Editing an antibody Fv against MtaR

The target was MtaR, a bacterial LysR-family regulator of methionine biosynthesis and transport: MTLQQLKYAIEVANRGSMNEAAKRLFISQPSLSNAMKDLEEELRITIFERTNKGISLSKEGAEFLAYARQVVEQAELLEARYLNAKPSPQHFSVSTQTMRSR

The starting Fv, numbered sequentially along each chain, was: VH: EVQLVESGPALVKPTQTLTLTCSFSGFSESDLGLKISWIRQPPGKALEWLALIRVFPPNDYITYSSSLKTRLTISKDTSKSQVVLTMTNMDPVDTATYYCARVIKDYIYSSSIIDLWGRGTLVTVSS VL: QPVLTQPPSASGTPGQRVTISCSGSSSNIGKRGVSWYQQVPGTAPKLLIYGDDERPSGVPDRFSGSKSATSASLAISGLQSEDEADYYCAATEGSSIYKQVFGGGTKLTVL

In silico complex, binder last:
Amino acid sequence: MTLQQLKYAIEVANRGSMNEAAKRLFISQPSLSNAMKDLEEELRITIFERTNKGISLSKEGAEFLAYARQVVEQAELLEARYLNAKPSPQHFSVSTQTMRSR
Amino acid sequence: EVQLVESGPALVKPTQTLTLTCSFSGFSESDLGLKISWIRQPPGKALEWLALIRVFPPNDYITYSSSLKTRLTISKDTSKSQVVLTMTNMDPVDTATYYCARVIKDYIYSSSIIDLWGRGTLVTVSS
Amino acid sequence: QPVLTQPPSASGTPGQRVTISCSGSSSNIGKRGVSWYQQVPGTAPKLLIYGDDERPSGVPDRFSGSKSATSASLAISGLQSEDEADYYCAATEGSSIYKQVFGGGTKLTVL
């Protein structure tokens, strides 16, 4: 489980659409869909349910995402703690591990 | 159906402590990760951010406006759906409409967004 | 001292396109998503744009946002009388993930 997977799951939930989330994340829809499938398999839960209006959250998915948001925000606070000591325009990487096509 | 309602005194005398309550309803069964902010607006003037609480027991996160931090305290009442702001040593320049607001995060830009505002409560500071 | 600078006023006639600017810095606008809030006089603000250019549900597509490294712009096409309001830009401080800074506001008049 990676920070990138958590951010992907959050964006899919926010958009209610795999395709719209992929556009905003600047990745292909198949890559995003595979990453979400891998996350669900690793955790042995169903996060997203397909409906005739798009994607919605399962009950387990809604709980998981509350914790996932907390983890991502804590990671952002960690980065801000060290970047705030120096007033410099920096781009930060939020991924600690990239998901390879596997 | 999600609602935020501010309550508190309409009139406060200089040097007194202001206590405002934000009551929230219509949220999901869990308020885990709920973010509530206070913003004020003096009559005819711009919005000013005051404070934020992120509710995630046992480790709530709290942050304040740098210029006002010595005067502000924000807390969550765990037995009620309420967030409380106190502001000490009130002065006539603190006369404003005070809003509570729900904050959500945009994790792409790592930024905060106010997606829901309360109706506001006017607090006048006068002797 | 507003960290974000907006013109104090703007005006247009019905059907016109109006833009409202917001000047900041690379450490706020350049790093973070910009939000825009509409405040009809006597009411609370309402989210109009977030993430530079995203519209929440219920906001008409005649409202659009854009940004550059140090500035942002709100555009209103097909101006309507109901668009008469105060408009505020906002950004998260570059050294924080929660602290917000607001522009001074722009009063839009529809002539």
């Amino acid at each position: 489980m990676t920070l990138q997977q958590l951010k992907y799951a959050i964006e899919v939930a926010n958009r209610g659409s795999m395709n719209e989330a992929a556009k905003r994340l600047f990745i292909s829809q198949p890559s995003l869909s595979n990453a979400m499938k891998d996350l669900e398999e690793e955790l042995r839960i169903t996060i997203f349910e397909r409906t005739n209006k798009g994607i919605s959250l399962s009950k387990e998915g809604a709980e998981f995402l509350a914790y996932a948001r907390q983890v991502v925000e804590q990671a952002e606070l960690l980065e801000a703690r060290y970047l705030n000591a120096k007033p410099s325009p920096q781009h930060f990487s939020v991924s600690t591990q990239t998901m390879r096509s596997r | 159906e999600v609602q935020l309602v501010e309550s508190g005194p309409a009139l406060v005398k200089p040097t007194q402590t202001l206590t405002l309550t934000c009551s929230f309803s219509g949220f999901s069964e869990s308020d885990l990760g709920l973010k509530i902010s206070w913003i004020r607006q003096p009559p005819g003037k711009a919005l000013e951010w005051l404070a934020l609480i992120r509710v995630f027991p046992p480790n709530d996160y709290i942050t304040y406006s740098s210029s006002l931090k010595t005067r502000l305290t924000i807390s969550k009442d765990t037995s009620k759906s309420q967030v409380v702001l106190t502001m000490t040593n009130m002065d006539p320049v603190d006369t404003a409409t005070y809003y509570c607001a729900r904050v959500i995060k945009d994790y792409i830009y790592s930024s905060s967004i106010i997606d829901l505002w309360g109706r506001g409560t006017l607090v006048t500071v006068s002797s | 001292q507003p960290v974000l600078t907006q013109p104090p006023s703007a005006s247009g006639t019905p059907g016109q396109r109006v833009t409202i600017s917001c000047s900041g810095s690379s450490s706020n606008i350049g790093k973070r998503g910009v939000s825009w809030y509409q405040q009809v006089p006597g009411t609370a603000p309402k989210l109009l744009i977030y993430g530079d250019d995203e519209r929440p549900s219920g906001v008409p597509d005649r409202f659009s946002g854009s940004k550059s490294a140090t500035s942002a712009s709100l555009a209103i096409s097909g101006l309507q009388s109901e668009d008469e309001a105060d408009y505020y830009c906002a950004a998260t401080e570059g050294s924080s993930i929660y602290k917000q800074v607001f522009g001074g506001g722009t009063k839009l008049t529809v002539l």

All structures and binding effects described here were computed, not measured.

The first mutant combined heavy-chain Gly33→Asn with light-chain Gly94→Val. Gly33 had no stable contact, and Gly94 only grazed target Asn84. The pair probably left the binder holding MtaR more tightly, according to the prediction, and it became the running best. In a shifted pose, Asn33 brushed target Ala66, Arg69, Gln70 and Glu73, while Val94 rested against target Leu83. Replacing glycines may have added contact surface or steadied the loops, although neither edit was tested alone.

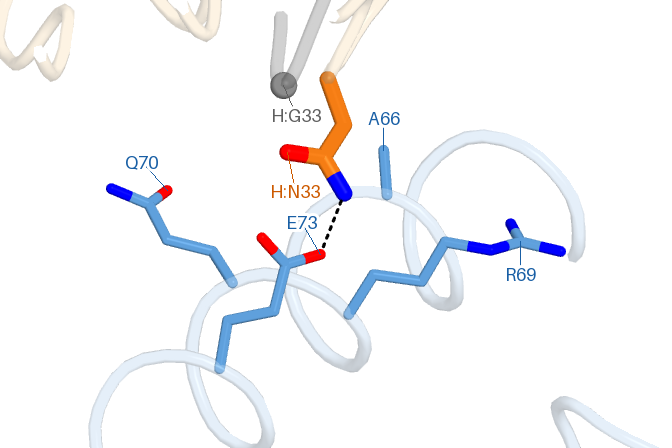
Heavy-chain Gly33→Asn is shown with target Ala66, Arg69, Gln70 and Glu73, with the old residue gray, the new one orange and the target residues blue. The close-ups each come from a single predicted structure, whose polar contacts are dashed; a bond that most other predictions lack is treated as absent in the text.

Heavy-chain Pro57→Ile changed a CDR-H2 residue that had no lasting contact with the target. In this variant, the predicted interaction was preserved, and the running best stood. Ile57 just reached target Gln70, and the pose moved. Heavy-chain Asn33 gained packing against target Arg69, while heavy-chain Phe56 left target Ala66 and Tyr67 and heavy-chain Arg54 lost its salt bridge to target Glu73. The interface apparently tolerated some rearrangement here.

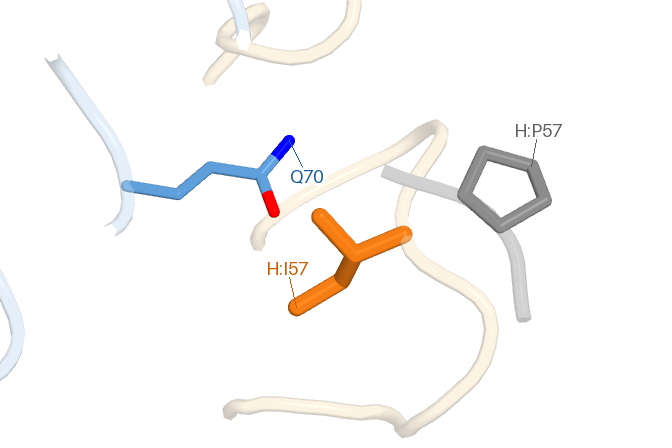
Heavy-chain Pro57→Ile is shown beside target Gln70.

The next mutant joined heavy-chain Tyr107→Arg/Tyr109→Val to light-chain Ser26→Ile/Ser27→Lys. Tyr107, in CDR-H3, lay against target Ile10, Arg69, Val72 and Glu73 and hydrogen-bonded to that glutamate. Tyr109 grazed target Arg24, and neither serine had a steady partner. These edits, applied together, yielded a far looser predicted binder and were dropped. No reliable pose emerged. Putting a charged arginine on the partly hydrophobic patch beneath Tyr107 was a plausible cause, but the other edits could have contributed.

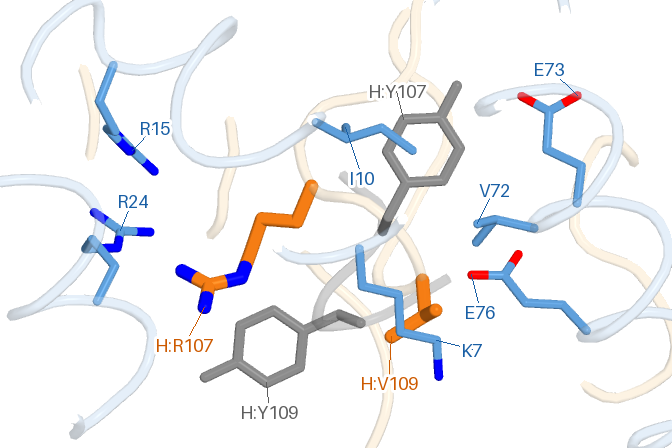
Heavy-chain Tyr107→Arg/Tyr109→Val is shown with target residues including Ile10, Arg24, Val72 and Glu73.

Heavy-chain Tyr109→Asp was paired with light-chain Tyr50→Trp. Both tyrosines lightly touched target Arg24, and Tyr50, a framework residue, also brushed target Arg15. The pair was predicted to leave binding about as tight as before and was not kept. Asp109 stayed marginal, while Trp50 packed against both arginines in a shifted pose. Light-chain Glu54 lost its own packing on target Arg24, so the larger ring may simply have traded one contact for another.

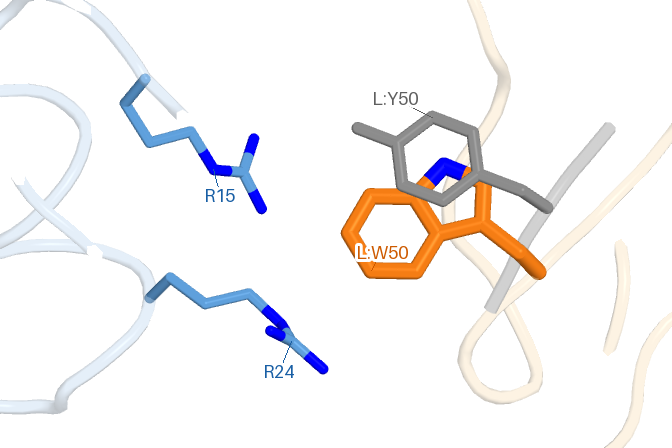
Light-chain Tyr50→Trp is shown with target Arg15 and Arg24.

Heavy-chain Tyr107→His altered only the ring that covered target Ile10, Arg69, Val72 and Glu73. In this variant, the modelled interaction was maintained, and the running best kept its tyrosine. His107 still packed against target Ile10 and Val72, but now leaned on and hydrogen-bonded to target Glu76 instead of Glu73. This suggested that either aromatic ring could serve, since each offered a flat face and a hydrogen-bond donor.

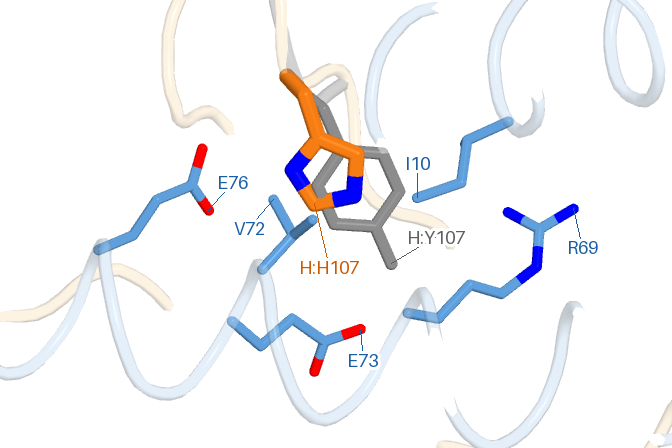
Heavy-chain Tyr107→His is shown among target Ile10, Arg69, Val72, Glu73 and Glu76.

Heavy-chain Leu32→Pro/Phe56→Trp/Lys105→Met/Ser110→Tyr came next. Leu32 packed against target Ala66, and Phe56 against target Ala66, Tyr67 and Gln70. Lys105 lay along target Glu73 and formed a salt bridge with target Glu76, to which Ser110 hydrogen-bonded. The set yielded a binder computed to be about equivalent to the running best and was not adopted. As the pose moved, Pro32 kept the leucine's contact, but Trp56 and Met105 made only glancing ones. Tyr110 packed against target Lys7, Val72 and Glu76, hydrogen-bonding to the lysine, and light-chain Arg32 took up a salt bridge to target Glu76. Gains and losses may have cancelled.

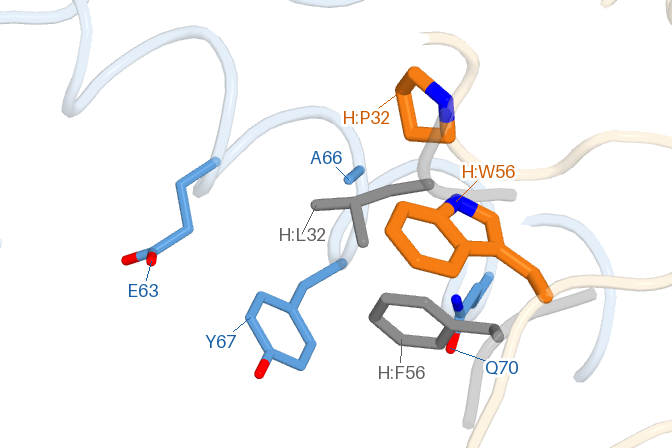
Heavy-chain Leu32→Pro/Phe56→Trp is shown with target Glu63, Ala66, Tyr67 and Gln70.

Another mutant combined heavy-chain Lys35→Arg/Lys105→Arg/Ile108→Val with light-chain Asp52→Asn. Lys35 and Lys105 formed salt bridges with target Glu73 and Glu76, respectively. Ile108 rested on target Arg24 and Leu25, and Asp52 had no regular contact. These edits were predicted to leave the binder gripping more tightly, and all were carried forward. The pose shifted, both arginines kept the salt bridges, Val108 retained its packing only on target Arg24, and Asn52 remained unengaged. Arginine's broad guanidinium group may have suited the glutamates better, but the contacts did not explain the gain or single out an edit.

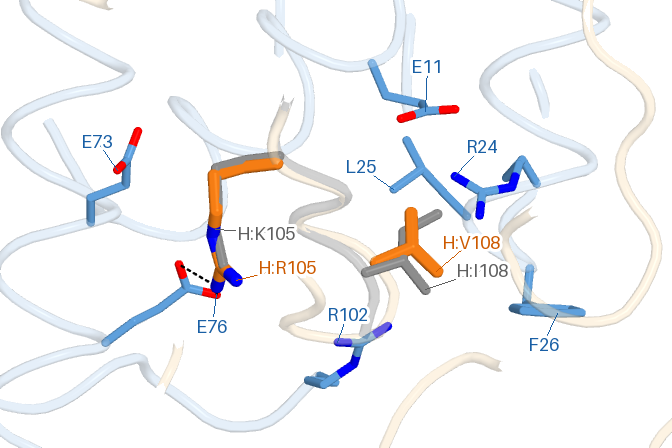
Heavy-chain Lys105→Arg/Ile108→Val is shown with target residues including Arg24, Leu25, Glu73 and Glu76.

Heavy-chain Leu32→Met/Arg54→Leu replaced the leucine on target Ala66 and an arginine paired with target Glu73. In this variant, the predicted interaction was weakened, so neither edit was kept. Met32 still met target Ala66, whereas Leu54 scarcely reached the glutamate. In the altered pose, heavy-chain Pro58 replaced Phe56 against target Gln70, and light-chain Val94 came away from target Leu83. The cost may have come from this wider rearrangement and could not be assigned to the missing salt bridge alone.

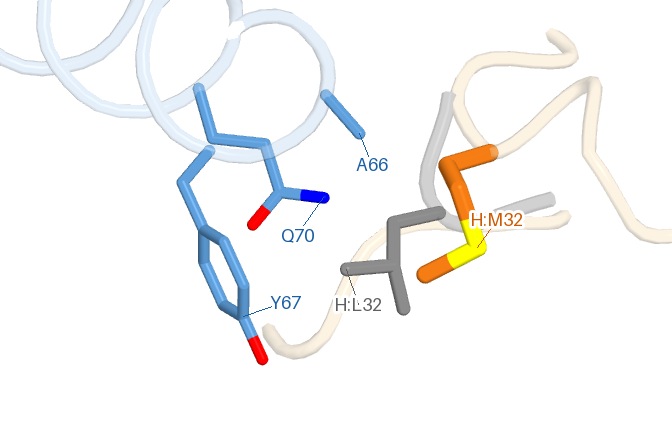
Heavy-chain Leu32→Met is shown beside target Ala66, Tyr67 and Gln70.

Light-chain Ser95→His enlarged a CDR-L3 residue lying against target Asn84. Applied to this binder, it yielded predicted binding on a par with the running best, which was retained. His95 packed against the same target loop residue, so the added ring apparently found nothing more to hold.

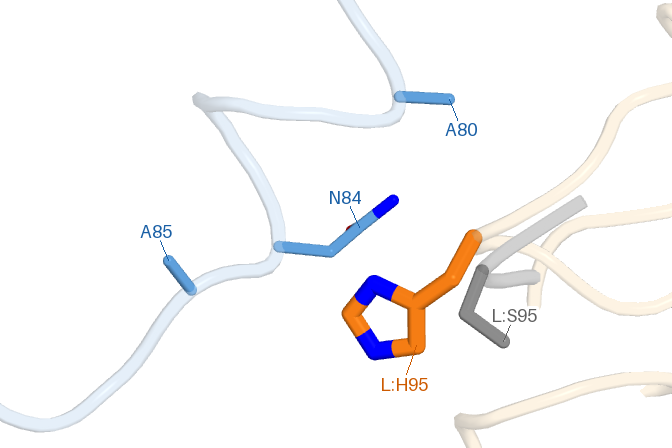
Light-chain Ser95→His is shown with target Ala80, Asn84 and Ala85.

Heavy-chain Val55→Ser changed a CDR-H2 residue with no persistent target contact. The edit probably left binding tighter, as modelled, and this mutant became the running best. Ser55 made a backbone hydrogen bond to target Gln70. Beside it, heavy-chain Arg54 gained a hydrogen bond to target Gln74, and heavy-chain Phe56 moved from target Gln70 onto Gln74. A small, unbranched residue may have let the whole loop settle more comfortably against the helix.

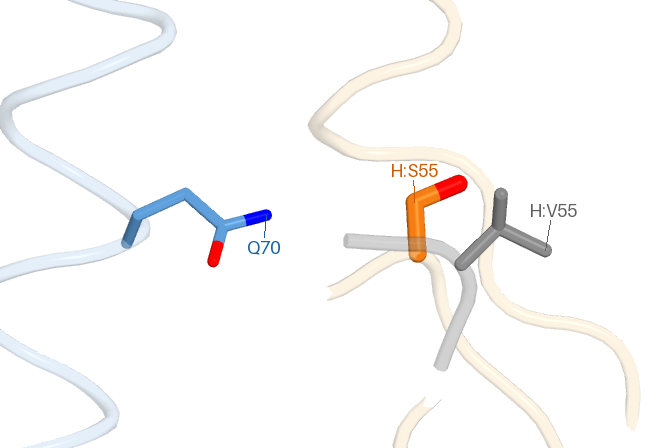
Heavy-chain Val55→Ser is shown next to target Gln70.

Heavy-chain Glu29→Leu/Asn33→Asp/Arg54→Ala was then tried with light-chain Tyr98→Phe. Glu29 had no steady partner, while Asn33 hydrogen-bonded to the backbone of target Ala66 and packed against it and target Arg69. Arg54 bonded to target Gln70, Glu73 and Gln74, and Tyr98 hydrogen-bonded to target Glu73 and lay on target Leu77. In this variant, the computed interaction was greatly weakened, and the edits were discarded. Asp33 gained a salt bridge to target Arg69 but lost the backbone bond, and neighboring heavy-chain Leu32 lost its hold on the helix. Leu29 and Ala54 made no stable contact, and Phe98 only grazed target Glu73. Removing several hydrogen-bond donors at once probably outweighed the new charge pair.

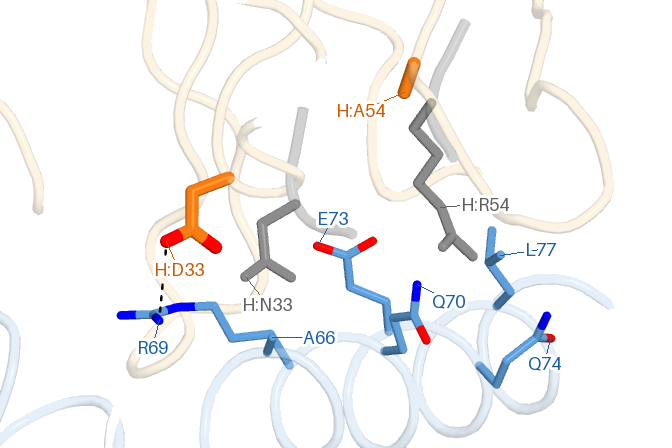
Heavy-chain Asn33→Asp/Arg54→Ala is shown with target Ala66, Arg69, Gln70, Glu73, Gln74 and Leu77.

Heavy-chain Val108→Lys was combined with light-chain Ile97→Lys. Val108 rested on target Arg24, and Ile97 against target Glu73, Glu76 and Leu77. The pair yielded a much looser predicted binder and was set aside. Without a dependable pose, the cause was uncertain. Lys108 may have been repelled by the arginine, or Lys97 may have been a poor substitute for compact hydrophobic packing despite the nearby glutamates.

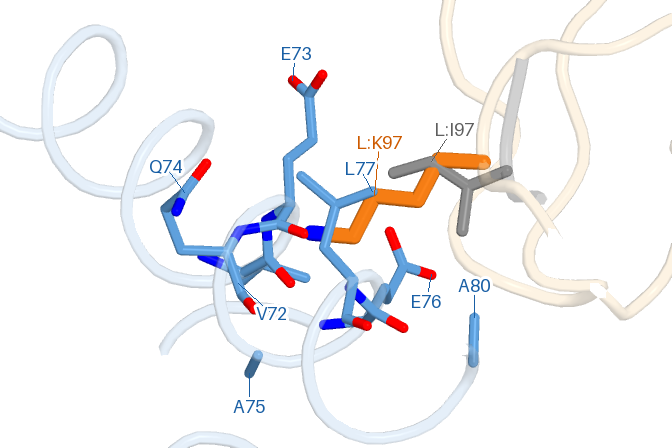
Light-chain Ile97→Lys is laid onto the running best's pose near target Glu73, Glu76 and Leu77.

Heavy-chain Leu32→Phe/Arg105→Ser came with light-chain Tyr50→Arg/Tyr98→Glu. Leu32 contacted target Ala66, Tyr67 and Gln70, and Arg105 paired with target Glu76. Tyr50 skimmed target Arg15 and Arg24, while Tyr98 engaged target Glu73 and Leu77. These edits were expected to leave binding far less tight and were not retained. The binder could not be placed with confidence. Charge mismatch was a possible reason, since the edits removed a salt-bridge partner, put a glutamate near a glutamate and set an arginine near arginines.

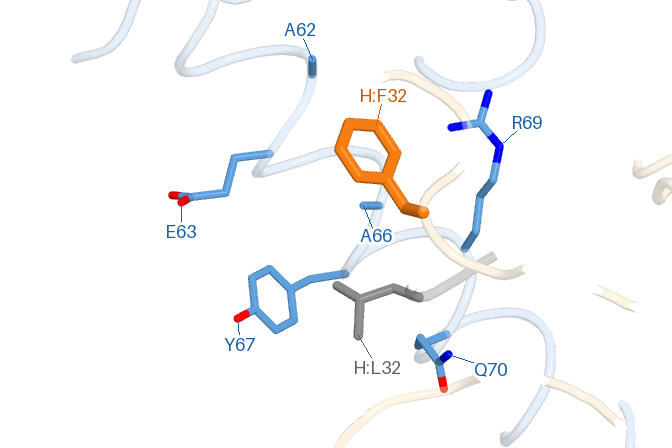
Heavy-chain Leu32→Phe is overlaid on the running best's pose near target Ala66, Tyr67, Arg69 and Gln70.

Heavy-chain Ser55→Thr/Tyr61→Phe was joined to light-chain Tyr50→Arg/Glu54→Val. Ser55 had its backbone bond to target Gln70, and Tyr61 lay on target Leu77. Tyr50 brushed target Arg15 and Arg24, with which Glu54 formed salt bridges. In this variant, the modelled interaction was weakened, and the running best stood. Thr55 and Phe61 preserved their predecessors' contacts. Val54 still packed against target Arg24 but could form no salt bridge, and Arg50 brought positive charge close to both target arginines. The light-chain edits therefore seemed the likelier cause, though neither was isolated.

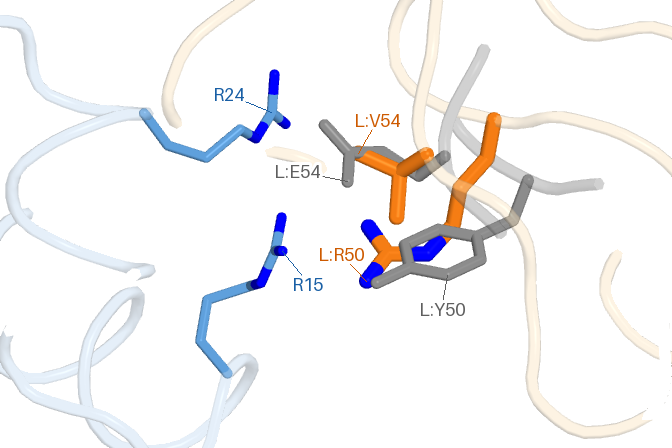
Light-chain Tyr50→Arg/Glu54→Val is shown with target Arg15 and Arg24.

Heavy-chain Arg54→Ala, on its own, removed the side chain that hydrogen-bonded to target Gln70 and Gln74 and paired with target Glu73. Applied to this binder, it yielded about the same predicted binding as the running best and was not adopted. Ala54 had no lasting contact, and heavy-chain Ser55 lost its backbone bond, but heavy-chain Phe56 gained packing against target Glu73 and Leu77, which may have compensated. Loss of this arginine alone was thus unlikely to explain the earlier weakened mutants that lacked it.

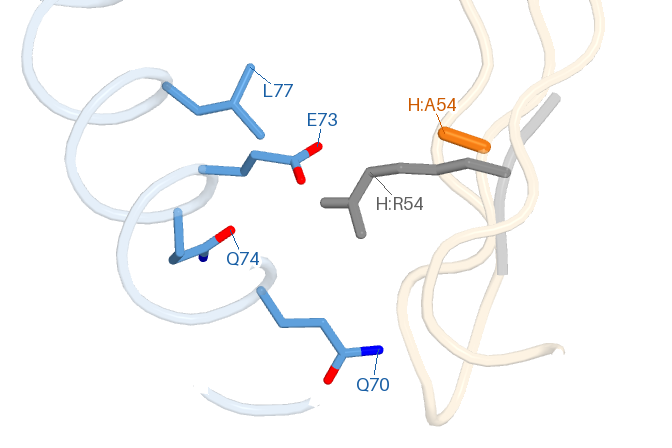
Heavy-chain Arg54→Ala is shown with target Gln70, Glu73, Gln74 and Leu77.

The best design overall carried heavy-chain Gly33→Asn/Lys35→Arg/Val55→Ser/Lys105→Arg/Ile108→Val and light-chain Asp52→Asn/Gly94→Val. It was predicted to bind far better than the starting Fv, and its interface was modelled with confidence.

Its sequence was: VH: EVQLVESGPALVKPTQTLTLTCSFSGFSESDLNLRISWIRQPPGKALEWLALIRSFPPNDYITYSSSLKTRLTISKDTSKSQVVLTMTNMDPVDTATYYCARVIRDYVYSSSIIDLWGRGTLVTVSS VL: QPVLTQPPSASGTPGQRVTISCSGSSSNIGKRGVSWYQQVPGTAPKLLIYGNDERPSGVPDRFSGSKSATSASLAISGLQSEDEADYYCAATEVSSIYKQVFGGGTKLTVL

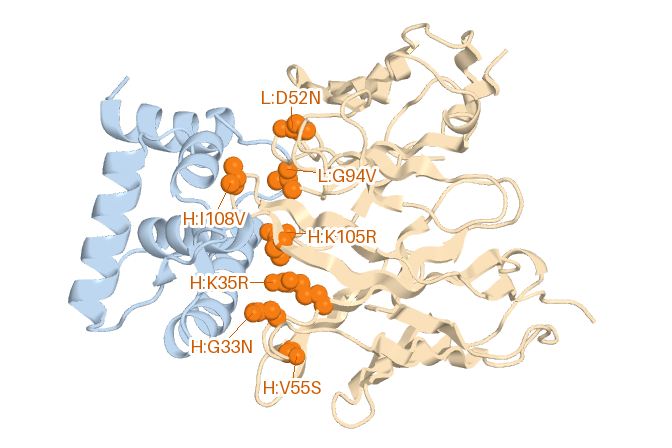
The final complex is shown with the target pale blue, the binder pale orange and the side chains that differ from the start as orange spheres.

The predictions favored a binder that met target Glu73 and Glu76 with positive charges and hydrogen-bond donors, supplied by heavy-chain Arg35, Arg105, Tyr107 and Ser110 and light-chain Tyr98. Target Arg15 and Arg24 called for the opposite charge, with light-chain Glu54 pairing with both and heavy-chain Asp106 with Arg24. Packing came from a tyrosine or histidine ring at heavy-chain 107 over target Ile10 and Val72, a compact nonpolar residue at heavy-chain 108 against target Arg24, and light-chain Ile97 and heavy-chain Tyr61 against target Leu77. Along the target helix from Ala66 to Gln74, the favored design used heavy-chain Leu32, Asn33, Phe56 and a small Ser55, the only edit to improve predicted binding in isolation. Heavy-chain Arg54 and Pro57 and light-chain Ser95 each tolerated a substitution.

The predictions disfavored mutants that put like charges near either charged patch, introduced charge at heavy-chain 107 or 108 or light-chain 97, or stripped several hydrogen-bond donors together. Each of these cautions rested on combined edits, so it applied more firmly to the pattern than to any single residue.